# Mutating an antibody against a DUF3489 domain-containing protein

The starting design is an antibody Fv whose heavy and light chains sit against a helical stretch and neighbouring strands of a DUF3489 domain-containing protein from Paracoccaceae. All structures and outcomes here are computed, and none has been checked at the bench.

Target: MARTVKTKDDPATQPVEAPDATTTTTETAARTPRPGSKLAKVVELLEGGAGATIAEIMAATSWQQHTVRGAFAGSITKKLGRALTSEKIEGRGRVYRIAARQD

Starting design: VH: EVQLQQSGAELVRPGASVKLSCKASGYTETIDSFHWVKQTPVHGLEWIGAIYDDYGSTVYNQKFKGKATLTADISSTTAYMELRSLTSEDSAVYFCISIIIVTGKEYWGQGTTLTVSS VL: DIVMTQSPSSLAVSAGEKVTLSCKSSQSLLIPELGLNALAWYQQKPGLSPTLLIYWADTRKSGVPDRFTGSGSGTDFTLTITSVQAEDLAVYYCKQYTETQTFGGGTKLEIK

Predicted structure:
């Protein structure tokens, strides 16, 4: 059973809910990956208008497929709190994107 | 409403082949992969392999290479597992599992009982 | 080839007691790129399909009661059930999912 369980980042020691008084919503920095890390590269590719396929992410990071899928399930969705979407694009494959914020 | 419906019980003779099916319905998001798991009293749960949405690529547990072949029909959202050269060791309950990677949800079928007997 | 070893193979406890189930892997389940341990726990009640309880070693699936707690890292993992209930009668399986997947042999929990 391949990805029956999501990949998870380090349990957040920074639960943004820690109520430092009036931490306001969207202006409070969401968790972000460490600059220069491969996870930061993945997020950049997925936030780009073109999105990325798993193969493209493997090429950009030198990660194996299972690591990319683990990053989707645990790092991006759980640790970073970002929603993923996908669509099949002819000639390119299944393209993933981080869903745009509602604003 | 999400359903993962497996084909019915099978009684087959040693040496034959069988093809089990697993039909997904009611899904609002794309299924990333289908997985198959064998269950016997002696070995418990054993992962057989997976077939992925990306052009039907497959990954197999080495133990089941040559025994199992995974395929899928994208148009009907149905996964298949063929087991060949059946022996009594292949008698088991077989589960299929669907994975939706963007939400992390997994759905298990109800299981198909295969009995290999002369 | 990652071997998963569960212990004990079975046990019986009274309702309300605490149980601790062990799962050990022959290789580390830490995915270095992610800092996460690729280990899950499943519950299978008699006659039913398995259900996911815990993933990434310690994350409880939505809807799973708080009495189920996963812990451990690397090669040693534990499922703890505090205040066991009659409905917890099941076989519990751990599973590694680093690249391929391997289930442990299961622990049968009975309630006296």

Residues are numbered sequentially along each chain, without an antibody numbering scheme. Antibody residues are marked heavy or light.

Heavy D32 and D53 form salt bridges with target R69 and R94, respectively, while heavy I101 and V102 in CDR-H3 supply hydrophobic packing. The light chain covers the target's surface from W63 to K78. Each round is compared with the baseline, the best design up to that point.

## What does heavy T103W/light W56T do?

This pair is expected to reduce affinity. Light W56 in CDR-L2 lies against target G70, and threonine gives up that contact, while the new CDR-H3 tryptophan finds no stable partner. Glycine leaves a flat patch that probably suits a broad ring.

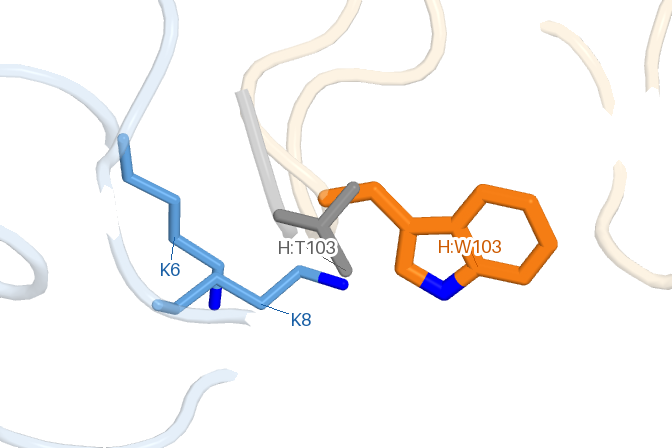
Heavy T103W near target K6 and K8, with the old side chain gray, the new one orange and target residues blue. Dashes in these pictures mark polar contacts in a single prediction; the discussion ignores those that don't recur across predictions.

## How does light L34V/L36F fare?

Binding is predicted to diminish. In CDR-L1, light L34 spans target W63, T67, G70 and A71, but the shorter valine reaches only A71. Light F36 picks up target G74, yet the pose shifts and light T98 loses its backbone hydrogen bond to target H66.

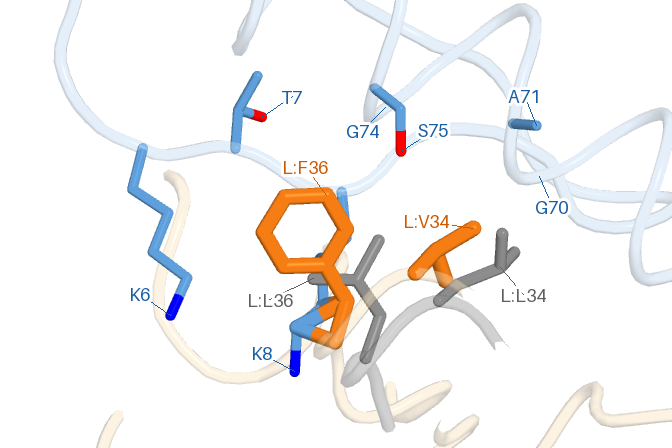
Light L34V/L36F with target residues including G70, A71 and G74.

## What comes of heavy I101E/E106L?

The combination is predicted to be harmful. Heavy I101 rests on target R69 and F72. Glutamate forms a salt bridge with R69 but leaves F72, and heavy D32 loses its own bridge to R69, so one charge pair seems merely to replace another. Heavy 106 makes no steady contact either way.

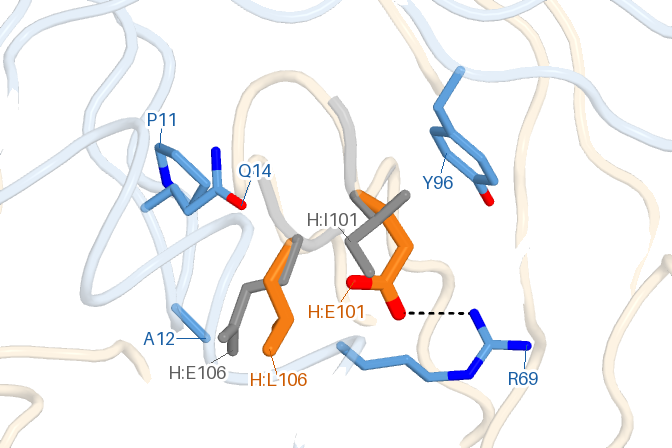
Heavy I101E/E106L near target R69 and Y96, with the old binder laid onto the new pose.

## What about light L34F/L36T?

These mutations are expected to lower affinity. Light F34 touches the same target residues as leucine did, and light T36 just grazes target K79. The antibody adopts a different pose, but the contacts do not explain the loss.

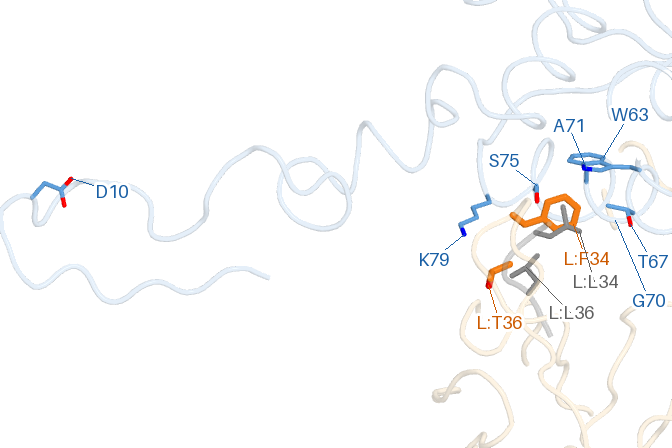
Light L34F/L36T with target residues including W63, T67, A71 and K79.

## How does heavy I101W/light E33Y turn out?

It is predicted to diminish binding sharply. Heavy I101 packed against target R69 and F72, and light E33 against W63 and T67. With aromatics at both positions, no reliable pose emerges. Crowding is plausible, though neither mutation can be singled out.

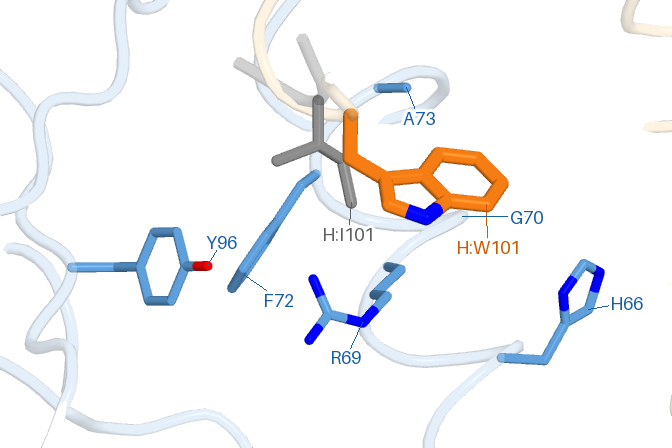
Heavy I101W amid target residues including R69, F72 and Y96.

## What follows from heavy Y52A/Y55F?

A large drop in affinity is expected. These CDR-H2 tyrosines lay against target R69 and G93, respectively, and the variant cannot be placed with confidence. Alanine removes a ring that may support the arginine, while phenylalanine removes only a hydroxyl.

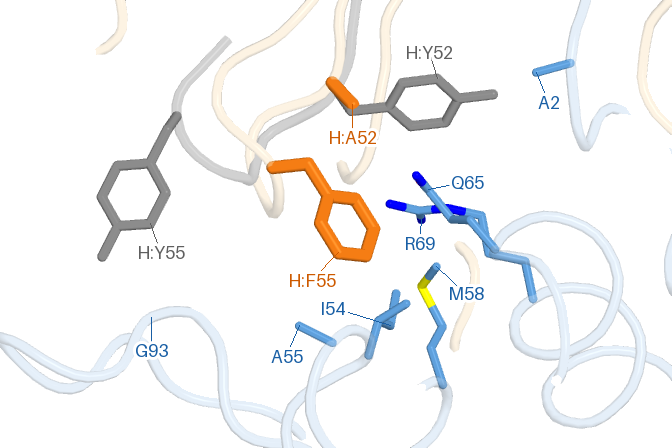
Heavy Y52A/Y55F laid onto the earlier pose, near target R69 and G93.

## What happens with heavy D53S/D54L?

This pair is predicted to be very harmful. Heavy D53 formed a salt bridge with target R94, and heavy D54 brushed Q65 and R69. The new pose is uncertain, perhaps because CDR-H2 has shed negative charge beside the target's arginines.

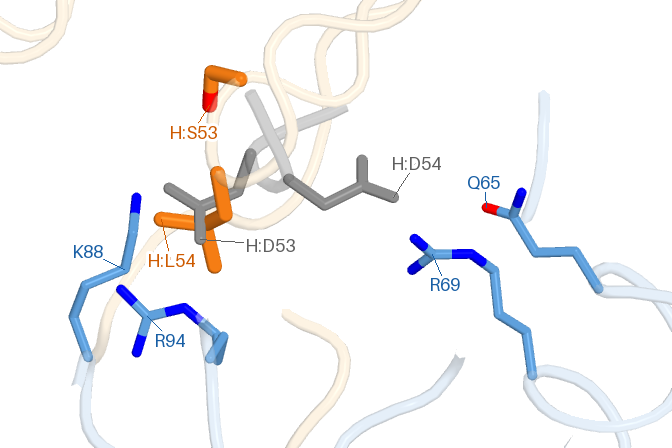
Heavy D53S/D54L laid onto the earlier pose, near target R69 and R94.

## What does heavy Y52D do?

The mutation is expected to reduce affinity greatly. Tyrosine packed against target R69, whereas aspartate only skims Q65 and R69. Heavy D32 gains a hydrogen bond to target Y96, which apparently cannot make up for the missing ring.

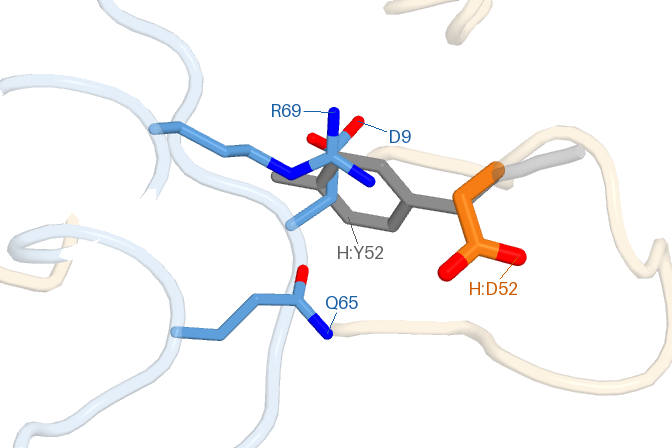
Heavy Y52D near target Q65 and R69, with the old binder laid onto the new pose.

## How does heavy D54Q/light T98Q fare?

The pair is predicted to diminish binding. In a different pose, heavy 54 moves from the edge of target Q65 and R69 to faint contact with T53, I54 and A55. Light 98 in CDR-L3 keeps its hydrogen bond to target H66, which uses the backbone. The lost charge may matter, but the cause is unclear.

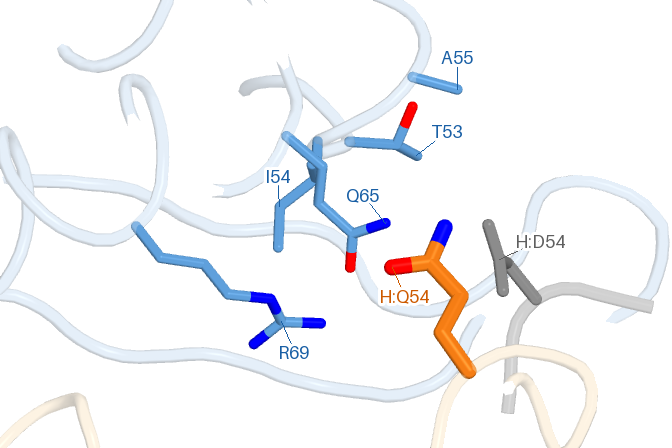
Heavy D54Q with target T53, I54, A55, Q65 and R69.

## What comes of heavy T30D?

This mutation is expected to enhance affinity. Threonine in CDR-H1 already touched target R94. Aspartate keeps that packing and adds a salt bridge, the likely source of the gain. The baseline now includes heavy T30D.

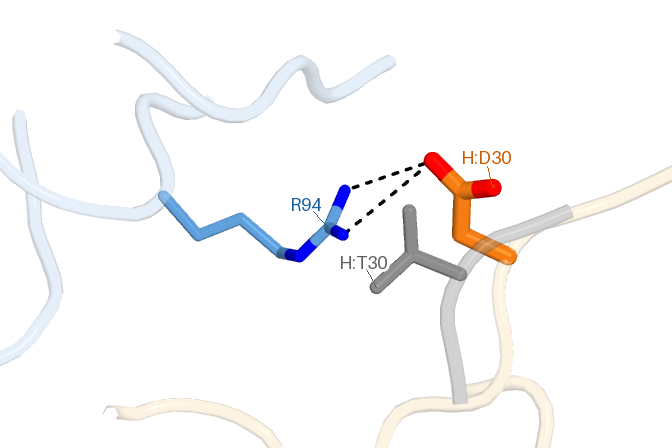
Heavy T30D beside target R94.

## What about heavy D30E/light T59R?

Together they are predicted to be strongly harmful. Heavy E30 retains the salt bridge to target R94, though the pose shifts. Light T59 in CDR-L2 only grazes target K78 in this baseline, and arginine brings positive charge near both K78 and K79. Repulsion is possible, but the longer glutamate could also contribute.

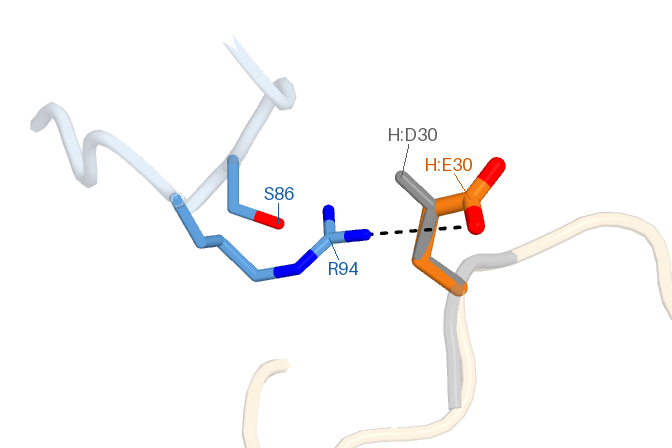
Heavy D30E near target S86 and R94, with the old binder laid onto the new pose.

## How does heavy V102F/light S62T turn out?

Affinity is expected to fall steeply. Heavy V102 fits against target L84, T85 and Y96, and phenylalanine extends to S86 as well. However, heavy I101 leaves target R69 and F72 for R94, and light L34 loses W63, suggesting that the ring displaces the antibody. Light T62 makes only a glancing contact.

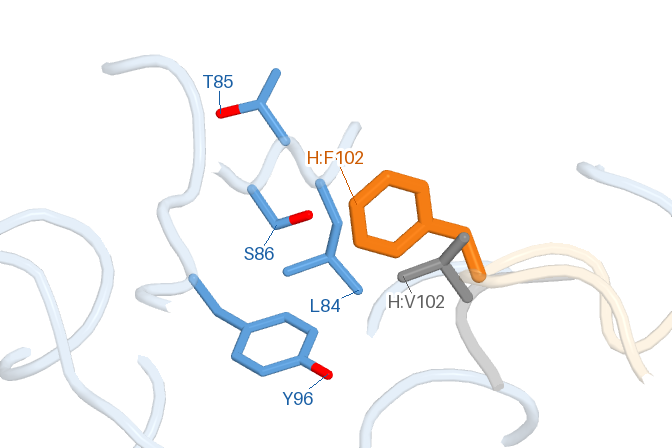
Heavy V102F against target L84, T85, S86 and Y96.

## What follows from heavy D54Q/V102M?

This combination is predicted to diminish binding severely. Heavy M102 trades target Y96 for S86, heavy Q54 has no stable contact, and light T98 loses its hydrogen bond to target H66. Both positions have changed in earlier losing pairs, so the blame remains shared.

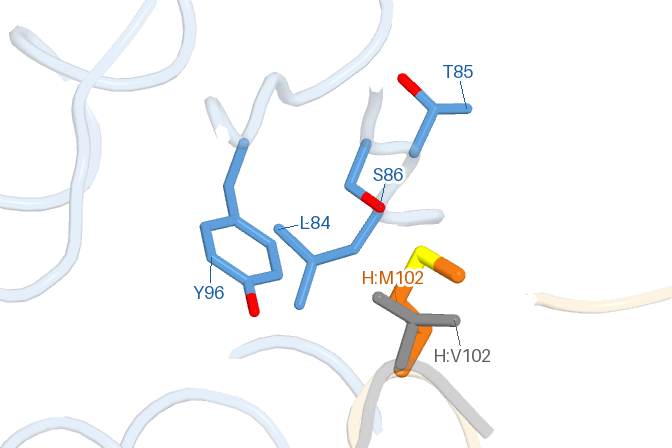
Heavy V102M against target L84, T85, S86 and Y96.

## What happens with light G35D/T59I?

The pair is predicted to boost binding. Light I59 packs against target K78, which threonine hardly reached, probably using the lysine's hydrocarbon stem. Light D35 has no steady partner. As the pose shifts, heavy T103 gains a backbone hydrogen bond to K78 and light L36 meets target S75. Both mutations enter the baseline, their separate effects unknown.

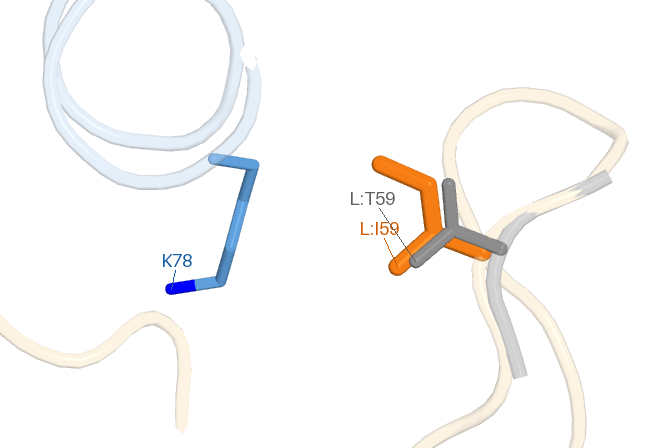
Light T59I beside target K78, with the old binder laid onto the new pose.

## What does heavy G104V/light Q101H do?

These mutations are predicted to be helpful. Heavy G104 in CDR-H3 scarcely touched target K78, while valine packs against A73, T77 and K78, seemingly filling spare room. Light 101 has no steady contact before or after, though an indirect effect is possible. The new heavy T103 and light L36 contacts from the previous round disappear. Both mutations are carried forward.

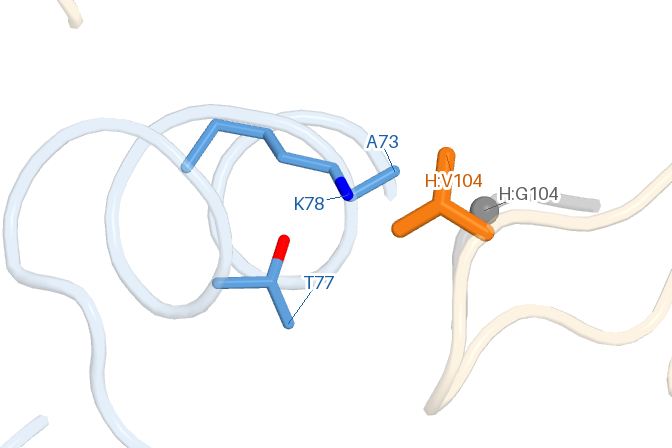
Heavy G104V against target A73, T77 and K78.

## How does light Y55N fare?

It is predicted to be harmless, with no clear gain. This framework tyrosine packs against and hydrogen-bonds to target K78. Asparagine does neither, and light W56 loses its hydrogen bond to the backbone of target A73. The contacts do not explain why so little changes, and the baseline keeps tyrosine.

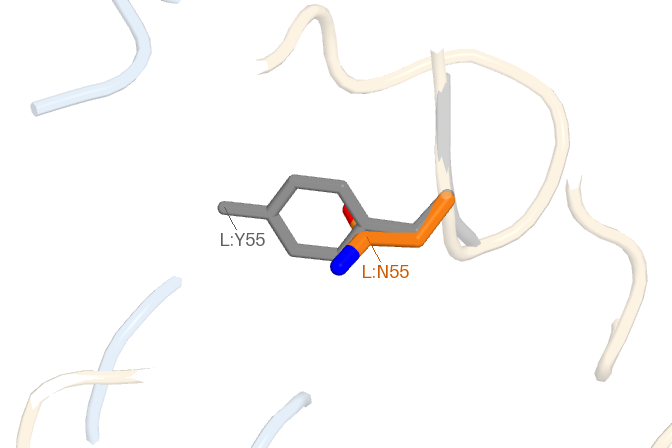
Light Y55N with the old binder laid onto the new pose and no target residue close enough to draw.

## What comes of heavy Y52D/V102W?

The pair is expected to reduce affinity substantially. Heavy D52 now forms a salt bridge with target R69, but the tyrosine's packing is gone and heavy D54 loses the bridge it had acquired to R69. Heavy W102 reaches target F72 at the expense of T85, while light E33 and L36 lose T67 and K79, respectively.

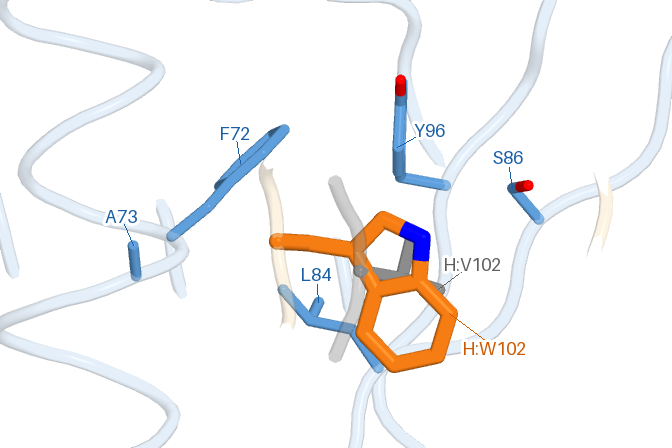
Heavy V102W near target F72, L84 and Y96, with the old binder laid onto the new pose.

## The final design and what this target wants

The best design carries heavy T30D/G104V and light G35D/T59I/Q101H. Its interface is confidently modelled, and its predicted binding is far better than the starting design's.

Final design: VH: EVQLQQSGAELVRPGASVKLSCKASGYTEDIDSFHWVKQTPVHGLEWIGAIYDDYGSTVYNQKFKGKATLTADISSTTAYMELRSLTSEDSAVYFCISIIIVTVKEYWGQGTTLTVSS VL: DIVMTQSPSSLAVSAGEKVTLSCKSSQSLLIPELDLNALAWYQQKPGLSPTLLIYWADIRKSGVPDRFTGSGSGTDFTLTITSVQAEDLAVYYCKQYTETHTFGGGTKLEIK

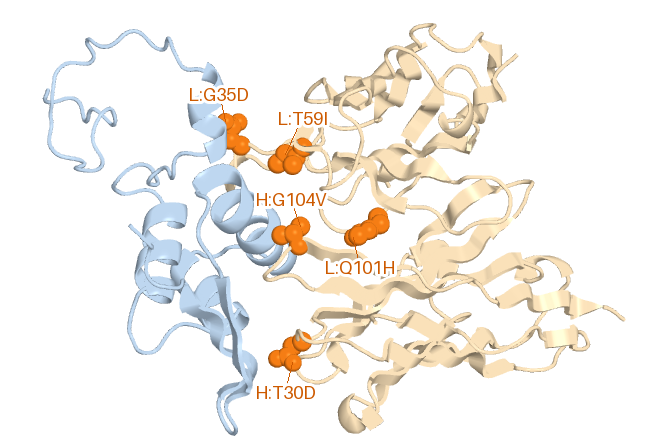
The final complex, with the target pale blue, the antibody pale orange and mutated side chains as orange spheres.

The predictions favor aspartates around the target's arginines: heavy D30 and D53 at R94, and heavy D32 and D54 at R69. Heavy T30D is the only gain traced to a single mutation. Target R69 also appears to need packing from heavy Y52 and I101, and acids at those positions fare worse even when they form salt bridges.

Elsewhere, the favored side chains are mostly aliphatic: heavy V102 against target L84, T85 and Y96, heavy V104 against A73, T77 and K78, light I59 along K78, and light L34 across W63 to A71. Light W56 supplies a flat ring over target G70, and the backbone of light T98 holds H66, while light Y55 seems dispensable.

The predictions argue against losing the ring at heavy 52. On the weaker evidence of paired mutations, they also disfavor extra bulk at heavy 101 or 102, removing the CDR-H2 acids, and placing positive charge beside target K78 and K79.